The target is the ribonuclease P protein component from Bacteroidales.

Target sequence: MNHPNSFAKAEHLCGDKRITKLFTRGDAFIAYPLRVVYLIESRNDVAAASIMVSVPKKRFKRAVKRNRLKRLMRESYRLNKQELIEALDDKQLQIHVAFNYVSDDVLDFEAVEKKMKIALERLKEKVINKDAVSLAVTPEAPNL

Starting minibinder sequence: DELIRKVRYYARKFLKLADPSLSIDELFRRFVPYFEFKQEDPYSEEEKKEFKKAFVEVAEEMAQ

Backbone model:
Amino acid sequence: MNHPNSFAKAEHLCGDKRITKLFTRGDAFIAYPLRVVYLIESRNDVAAASIMVSVPKKRFKRAVKRNRLKRLMRESYRLNKQELIEALDDKQLQIHVAFNYVSDDVLDFEAVEKKMKIALERLKEKVINKDAVSLAVTPEAPNL
Amino acid sequence: DELIRKVRYYARKFLKLADPSLSIDELFRRFVPYFEFKQEDPYSEEEKKEFKKAFVEVAEEMAQ
Repeated sequence: MNHPNSFAKAEHLCGDKRITKLFTRGDAFIAYPLRVVYLIESRNDVAAASIMVSVPKKRFKRAVKRNRLKRLMRESYRLNKQELIEALDDKQLQIHVAFNYVSDDVLDFEAVEKKMKIALERLKEKVINKDAVSLAVTPEAPNL
Repeated sequence: DELIRKVRYYARKFLKLADPSLSIDELFRRFVPYFEFKQEDPYSEEEKKEFKKAFVEVAEEMAQ
């Protein structure tokens, strides 16, 4: 079994169709400097949560700064994800998340982690409040 | 030209999975961050005007 703070390959969101669906069907919020796009679905993946991070090239032309920010975002997620994972498992749900960095400033780890914790708590609240009946509502319409 | 070709390509992928009840303006607003994610770049408002023209053309093509 993976450690609570591991970040296995299945927890990395990839795949063109999964990413496209996230942006077309997902909901969004801001926990500055993070823009969060998320989609909660009935569980059918091995991983409860799969996430991606993005840092724009035009705002951060130096690859070293971009890669550092991506590492800070992934590390802050990795260290703080466990309560979200537990909520997903309890409800037999899964989540796909994109975290976009939207500040012009390079924040340090402590600042990024503070906002990642806020983002993850809000995601946990979305999961806890997700009505399992509403996920099944699409077939509620009278079908043959 | 190459950039607009990419806009059309990703617009088709996006629109296949999009909620058809949303207005074209709302669909485009959601498309921009998807495209910027795929390109790893933000774009100017002038560039986005050109993107919107291409995006609407693809939506019209797919509706036929």

Nothing here was measured: the structures and all effects on binding are a model's predictions.

The first trial, R30→K in the binder's second helix, is predicted to enhance affinity. The arginine hydrogen-bonds to the backbone of target T24, whereas the lysine finds the backbone of G26, and binder A18 gains a backbone hydrogen bond to target R25. The charge is unchanged, so the benefit probably comes from how the slimmer side chain fits where this target helix ends. The K30 design becomes the template, the best design so far, on which the next mutation is made.

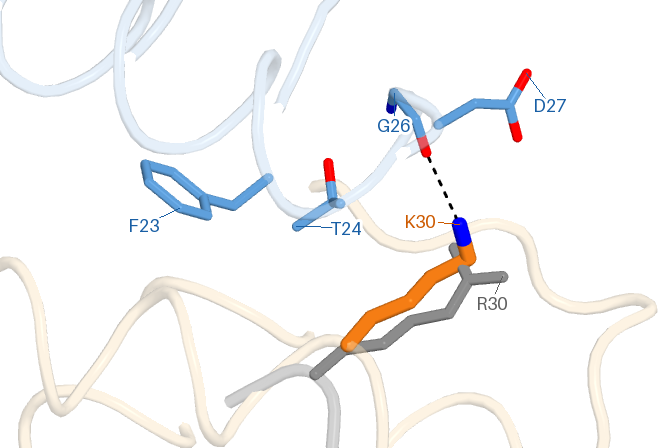
R30→K beside target F23, T24, G26 and D27, with the old side chain in gray, the new one in orange and target residues in blue. Only one of the repeated predictions is pictured each time, with dashes for its possible hydrogen bonds; the text goes by what most predictions agree on, which may be fewer bonds.

If the binder acquires D19→P, in the loop after its first helix, the complex is expected to be about as stable as before. The aspartate only grazes target R25, while the proline rests against T24 and R25. However, binder L17 loses its backbone hydrogen bonds to those residues, and A18 loses its bond to R25. Better packing may simply offset the lost bonds. The template keeps D19.

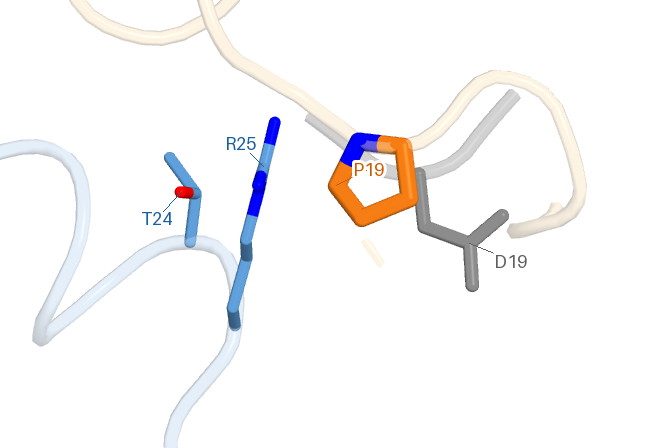
D19→P with target T24 and R25.

Back in the second helix, K30→W makes the binder's predicted binding far worse. The lysine's hydrogen bond to target G26 goes with it, and the binder can no longer be placed reliably on the target, so there are no new contacts to read. A bulky, neutral ring is presumably a poor substitute for a flexible amine next to exposed backbone. K30 stays.

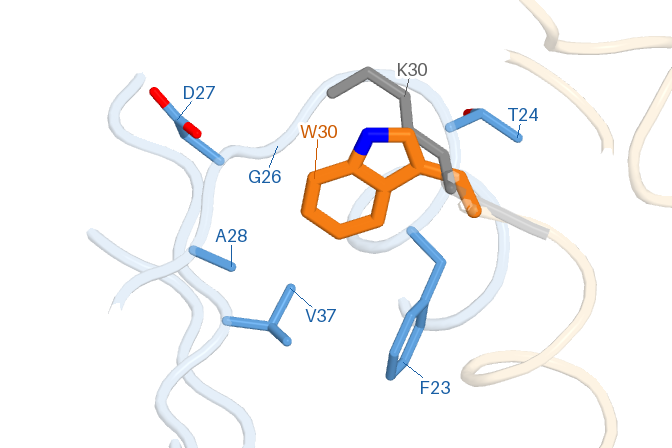
K30→W with target F23, T24, G26, D27, A28 and V37.

P33→E, a turn further along that helix, is computed to reduce affinity. The proline lies against target F23. The glutamate keeps that contact, reaches target V37 and forms a salt bridge with target R35, but binder E36 loses its own bridge to R35. The neighbouring acids appear to compete for the arginine, so the mutation puts a charge beside hydrophobic side chains with no net gain in pairing. It is not kept.

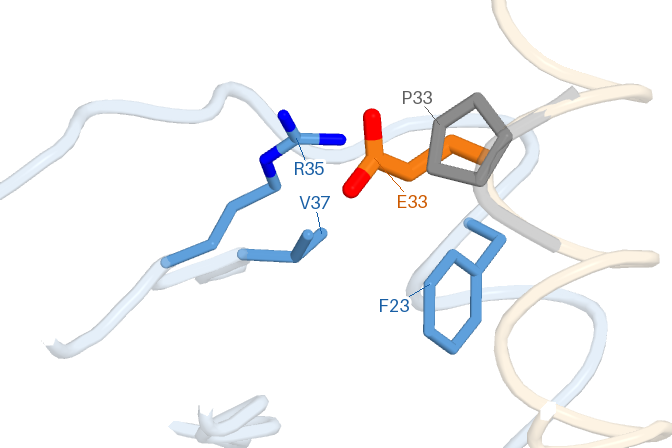
P33→E near target F23, R35 and V37.

With K13→Q in the first helix, the modelled complex is less stable. The lysine forms a salt bridge with target D16, whereas the glutamine merely brushes T20. A shorter, neutral amide cannot complement the aspartate's charge, which is the likely cost. The template retains K13.

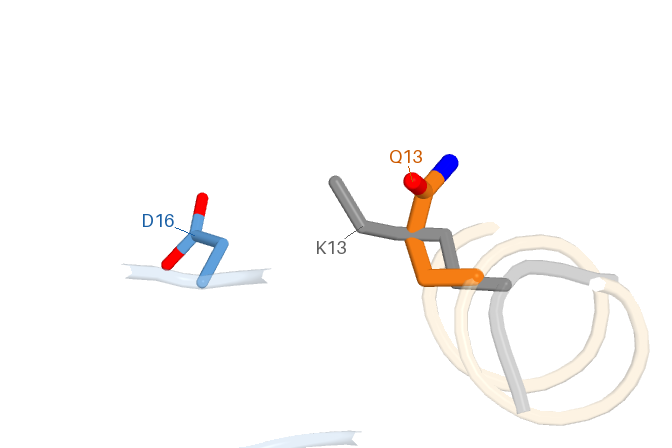
K13→Q and target D16.

The loop mutation D19→E leaves the binder's predicted binding much as it was. The longer side chain turns a glancing contact with target R25 into proper packing, but the backbone hydrogen bonds from binder L17 to target T24 and from binder A18 to R25 disappear. As with proline here, it looks like an even trade, and D19 remains.

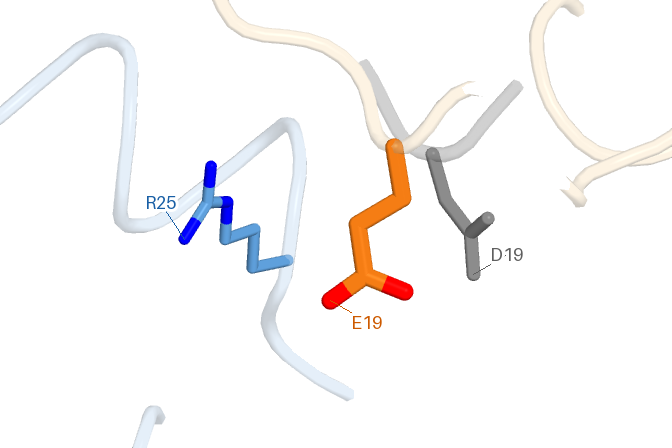
D19→E alongside target R25.

D41→K, in the loop after the second helix, is predicted to be affinity-neutral. The aspartate leans on target K58 and hydrogen-bonds to its backbone; the lysine keeps only the packing. One might expect a penalty for reversing a charge beside a target lysine, but exposed, flexible side chains may be able to hold their charges apart. The template is unchanged.

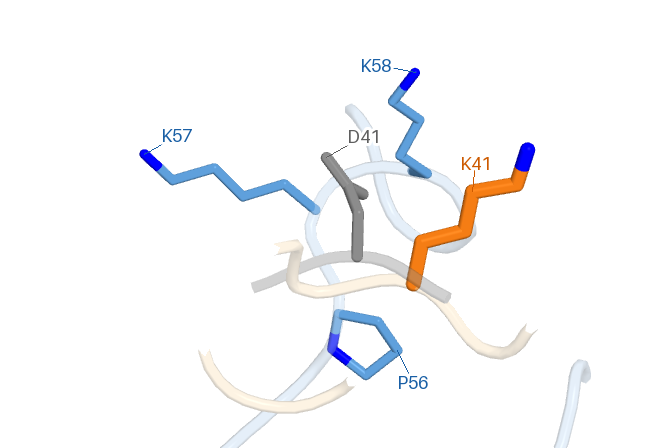
D41→K with target P56, K57 and K58.

If the binder takes on E36→M in its second helix, the complex is expected to lose stability. The glutamate pairs with target R35, while the methionine finds no lasting contact with the target. P33→E also disrupted this salt bridge and also fared worse, which suggests that R35 is best met by an acid at position 36. E36 is retained.

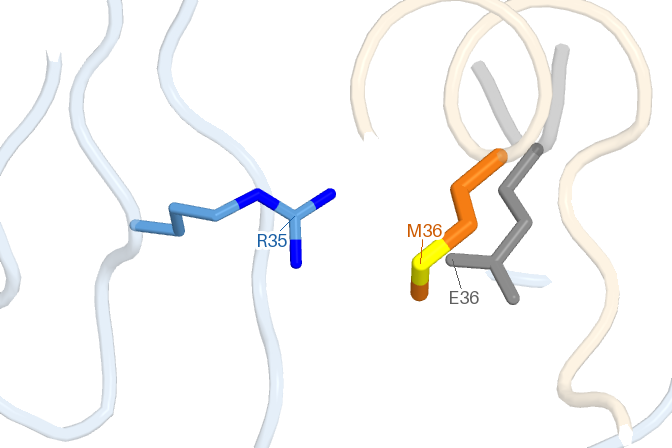
E36→M and target R35.

A18→Y, just past the first helix, makes the binder bind less well in the model. The alanine's backbone hydrogen bond to target R25 is lost, and the tyrosine only skims T24 and R25. That bond also vanished in the position 19 trials without a net penalty, so it may not be the whole explanation; the large ring may also be awkward to accommodate in this turn. Alanine stays.

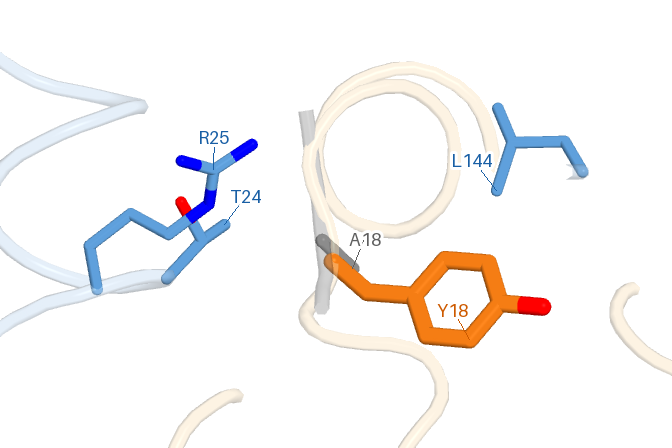
A18→Y with target T24, R25 and L144.

F37→V, in the second helix, comes out as affinity-enhancing in the prediction. The phenylalanine covers target I19, F23, M52 and S54, of which the valine reaches only F23 and S54. Elsewhere, binder L17 gains packing against target K21, and binder P33 against target R35. The local losses do not explain an improvement, though a smaller side chain might let the helices settle differently. This design becomes the template.

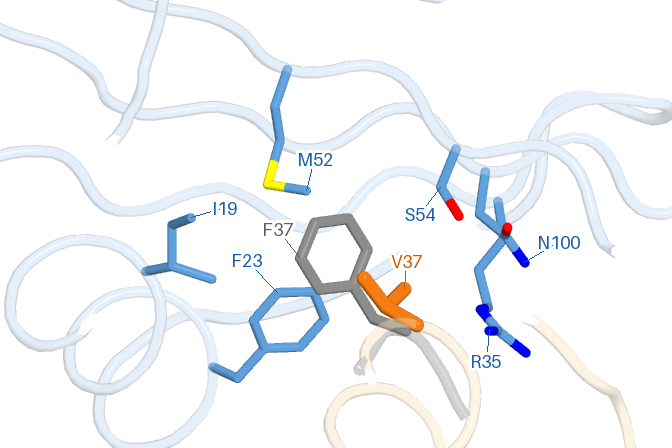
F37→V among target I19, F23, R35, M52, S54 and N100.

Given L17→Y + P33→S + K52→Y, one in each helix, the complex is predicted to be far less stable. Binder L17 lies across target K17, T20 and K21; the tyrosine keeps the backbone hydrogen bonds but packs only against T20. Serine 33 still touches target F23 but gives up R35, and position 52 has no persistent target contact in either form. Thinner packing at 17 and 33 is a plausible cause, but the blame cannot be divided among the mutations. None is carried forward.

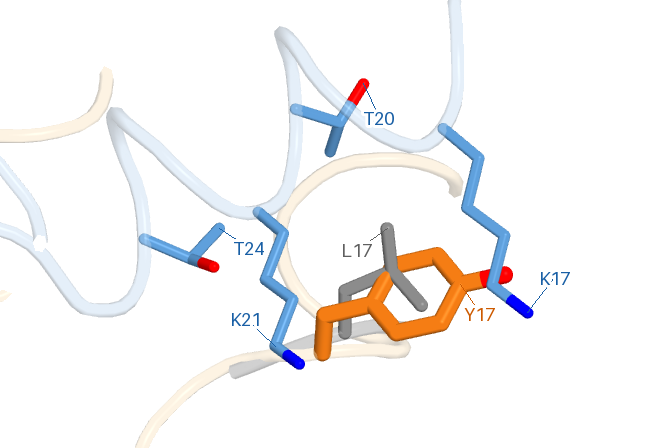
L17→Y with target K17, T20, K21 and T24.

K30→Q makes the binder bind far worse, by the model's estimate. In the current template, this second-helix lysine both hydrogen-bonds to the backbone of target G26 and forms a salt bridge with D27. With glutamine, no dependable bound arrangement emerges. Since glutamine is not bulky and can still donate hydrogen bonds, the result points to positive charge, which arginine and lysine have and tryptophan also lacks. The template keeps K30.

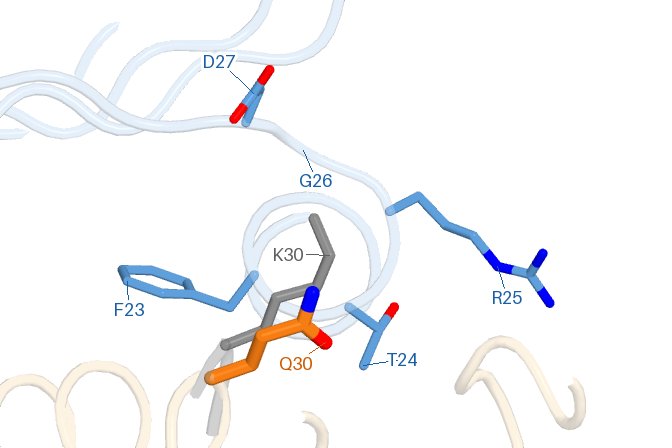
K30→Q beside the target stretch from F23 to D27.

K13→L + L17→V + K30→I, spanning the first and second helices, is computed to reduce affinity sharply. The binder's placement is too uncertain to describe new contacts. The mutations remove the charges that pair with target D16 and D27, and shorten the side chain lying on target K17, T20 and K21. Earlier single mutations make both lysines suspects, although this trial isolates neither. The template stands.

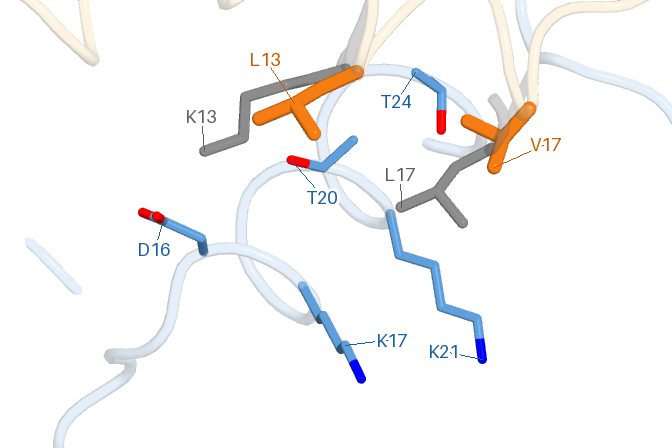
K13→L + L17→V with target D16, K17, T20, K21 and T24.

If the binder acquires L17→M + V37→F + P42→E, the complex is expected to be more stable. In the first helix, methionine keeps the packing on target T20 and K21 and the backbone bond to R25, but not the contacts with target K17 and T24. In the second, the restored phenylalanine regains target I19 and M52. In the following loop, where proline only rested against target R59, glutamate adds a salt bridge to it, packing against P56 and a backbone hydrogen bond to K58. Nearby, binder E40 trades its packing and salt bridge with target K57 for a bridge to K70, while binder P33 loses contact with target R35.

An extra acid facing so basic a stretch is an attractive explanation, but no mutation can be credited alone. In particular, this does not show that phenylalanine beats valine at 37, since the isolated comparison went the other way. All three mutations enter the template.

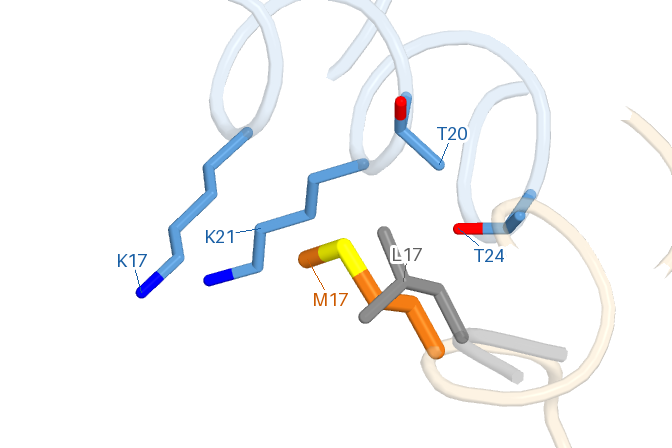
L17→M with target K17, T20, K21 and T24.

A63→K, near the end of the third helix, makes no appreciable difference to predicted binding. Neither side chain holds a steady contact with the target, so the new charge seems to have nothing to act on. A63 stays.

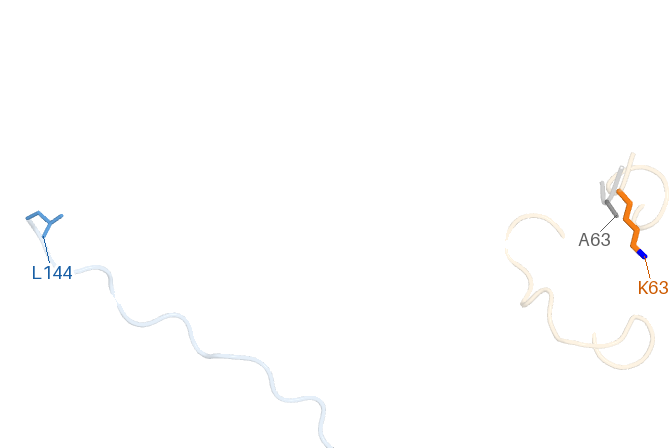
A63→K and target L144.

P33→L in the second helix is predicted to raise affinity. The proline in this template touches only target F23, while leucine spans F23 and R35; farther off, binder D41 stops packing against target K58. Leucine offers more nonpolar surface without competing for the arginine's charge, as glutamate seemed to. Removing a proline may also steady the helix, though the glutamate result shows that this alone is not enough. L33 joins the template.

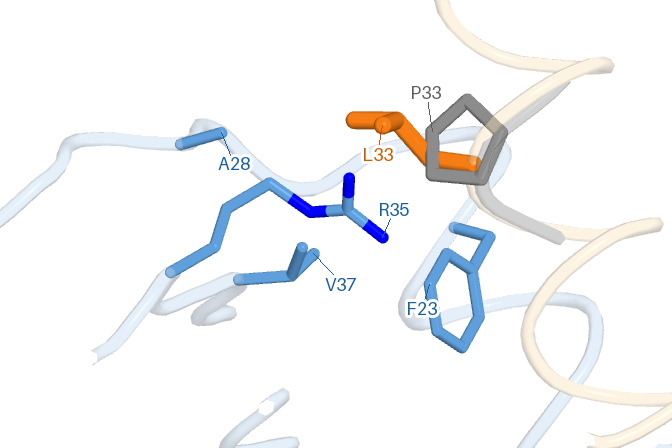
P33→L among target F23, A28, R35 and V37.

With P20→V in the first loop, the modelled complex is about as stable as before. The proline makes only marginal contact with target R25, and the valine makes none that persists. Binder K30 regains its salt bridge to target D27, which is absent in this template, yet there is no clear benefit. The position appears peripheral, and the mutation is not kept.

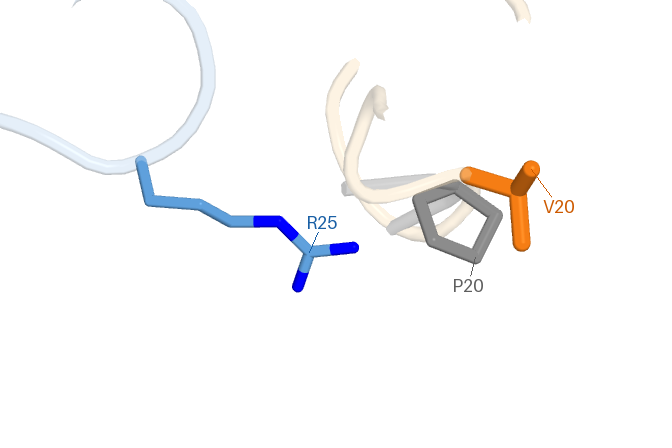
P20→V near target R25.

E40→G, in the second loop, leaves the binder's expected binding essentially unchanged. The salt bridge to target K70 goes, but the backbone-to-backbone hydrogen bond with target K57 survives, and binder D41 again packs against K58. The main chain may matter more than the side chain at this position. The template keeps E40.

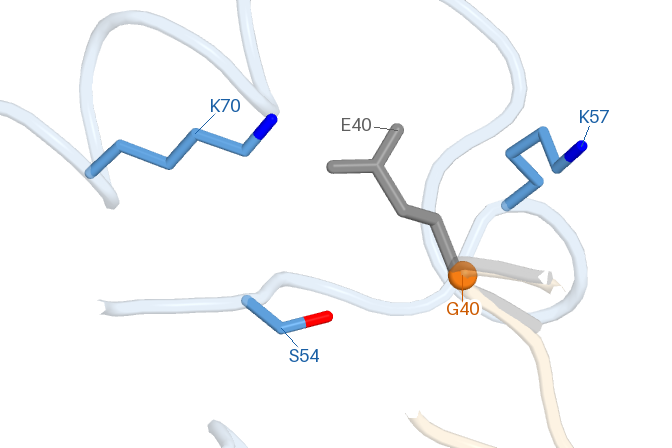
E40→G with target S54, K57 and K70.

The best design overall is the template left by the P33→L trial, which differs from the start by L17→M + R30→K + P33→L + P42→E, with position 37 back at its original phenylalanine. It is predicted to bind far better than the starting design, and its interface is modelled with confidence.

Final sequence: DELIRKVRYYARKFLKMADPSLSIDELFRKFVLYFEFKQEDEYSEEEKKEFKKAFVEVAEEMAQ

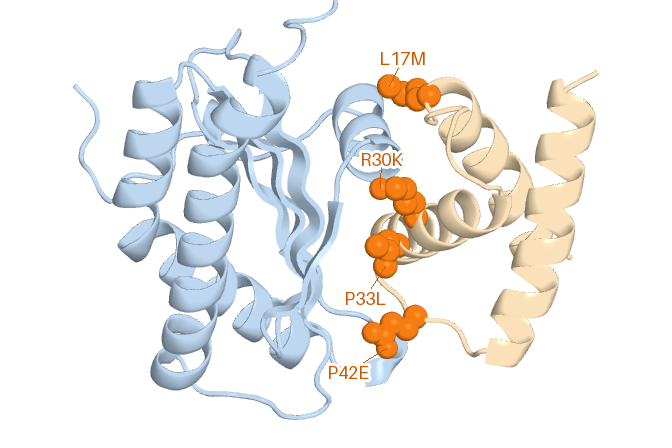
The whole final complex, with the target in pale blue, the binder in pale orange and side chains that differ from the start as orange spheres.

Against this target, the predictions favor a nonpolar centre flanked by well-placed charges. Binder F14, L33, Y34 and F37 gather around target F23, with Y34 also hydrogen-bonding to T20 and M17 lying over T20 and K21. Leucine is preferred to proline or glutamate at 33. Position 37 accepts valine or phenylalanine, with valine ahead in the only direct comparison, and leucine or methionine serves at 17.

Around that centre, the predictions favor a positive residue at binder position 30, preferably lysine, facing target G26 and D27, as well as lysine at 13 for target D16 and glutamate at 36 for target R35. Binder K38 also pairs with D16, though it was never varied. The target's basic K57–R59 stretch is met by backbone hydrogen bonds from the binder's second loop and by the acids E42 and E47, whose separate contributions are untested.

The changes to avoid are neutral replacements at binder positions 13, 36 and especially 30, an acid at 33 that competes with E36, and a bulky ring at 18. Positions 19, 20, 40, 41 and 63 tolerate the substitutions tried, but offer no predicted gain from them.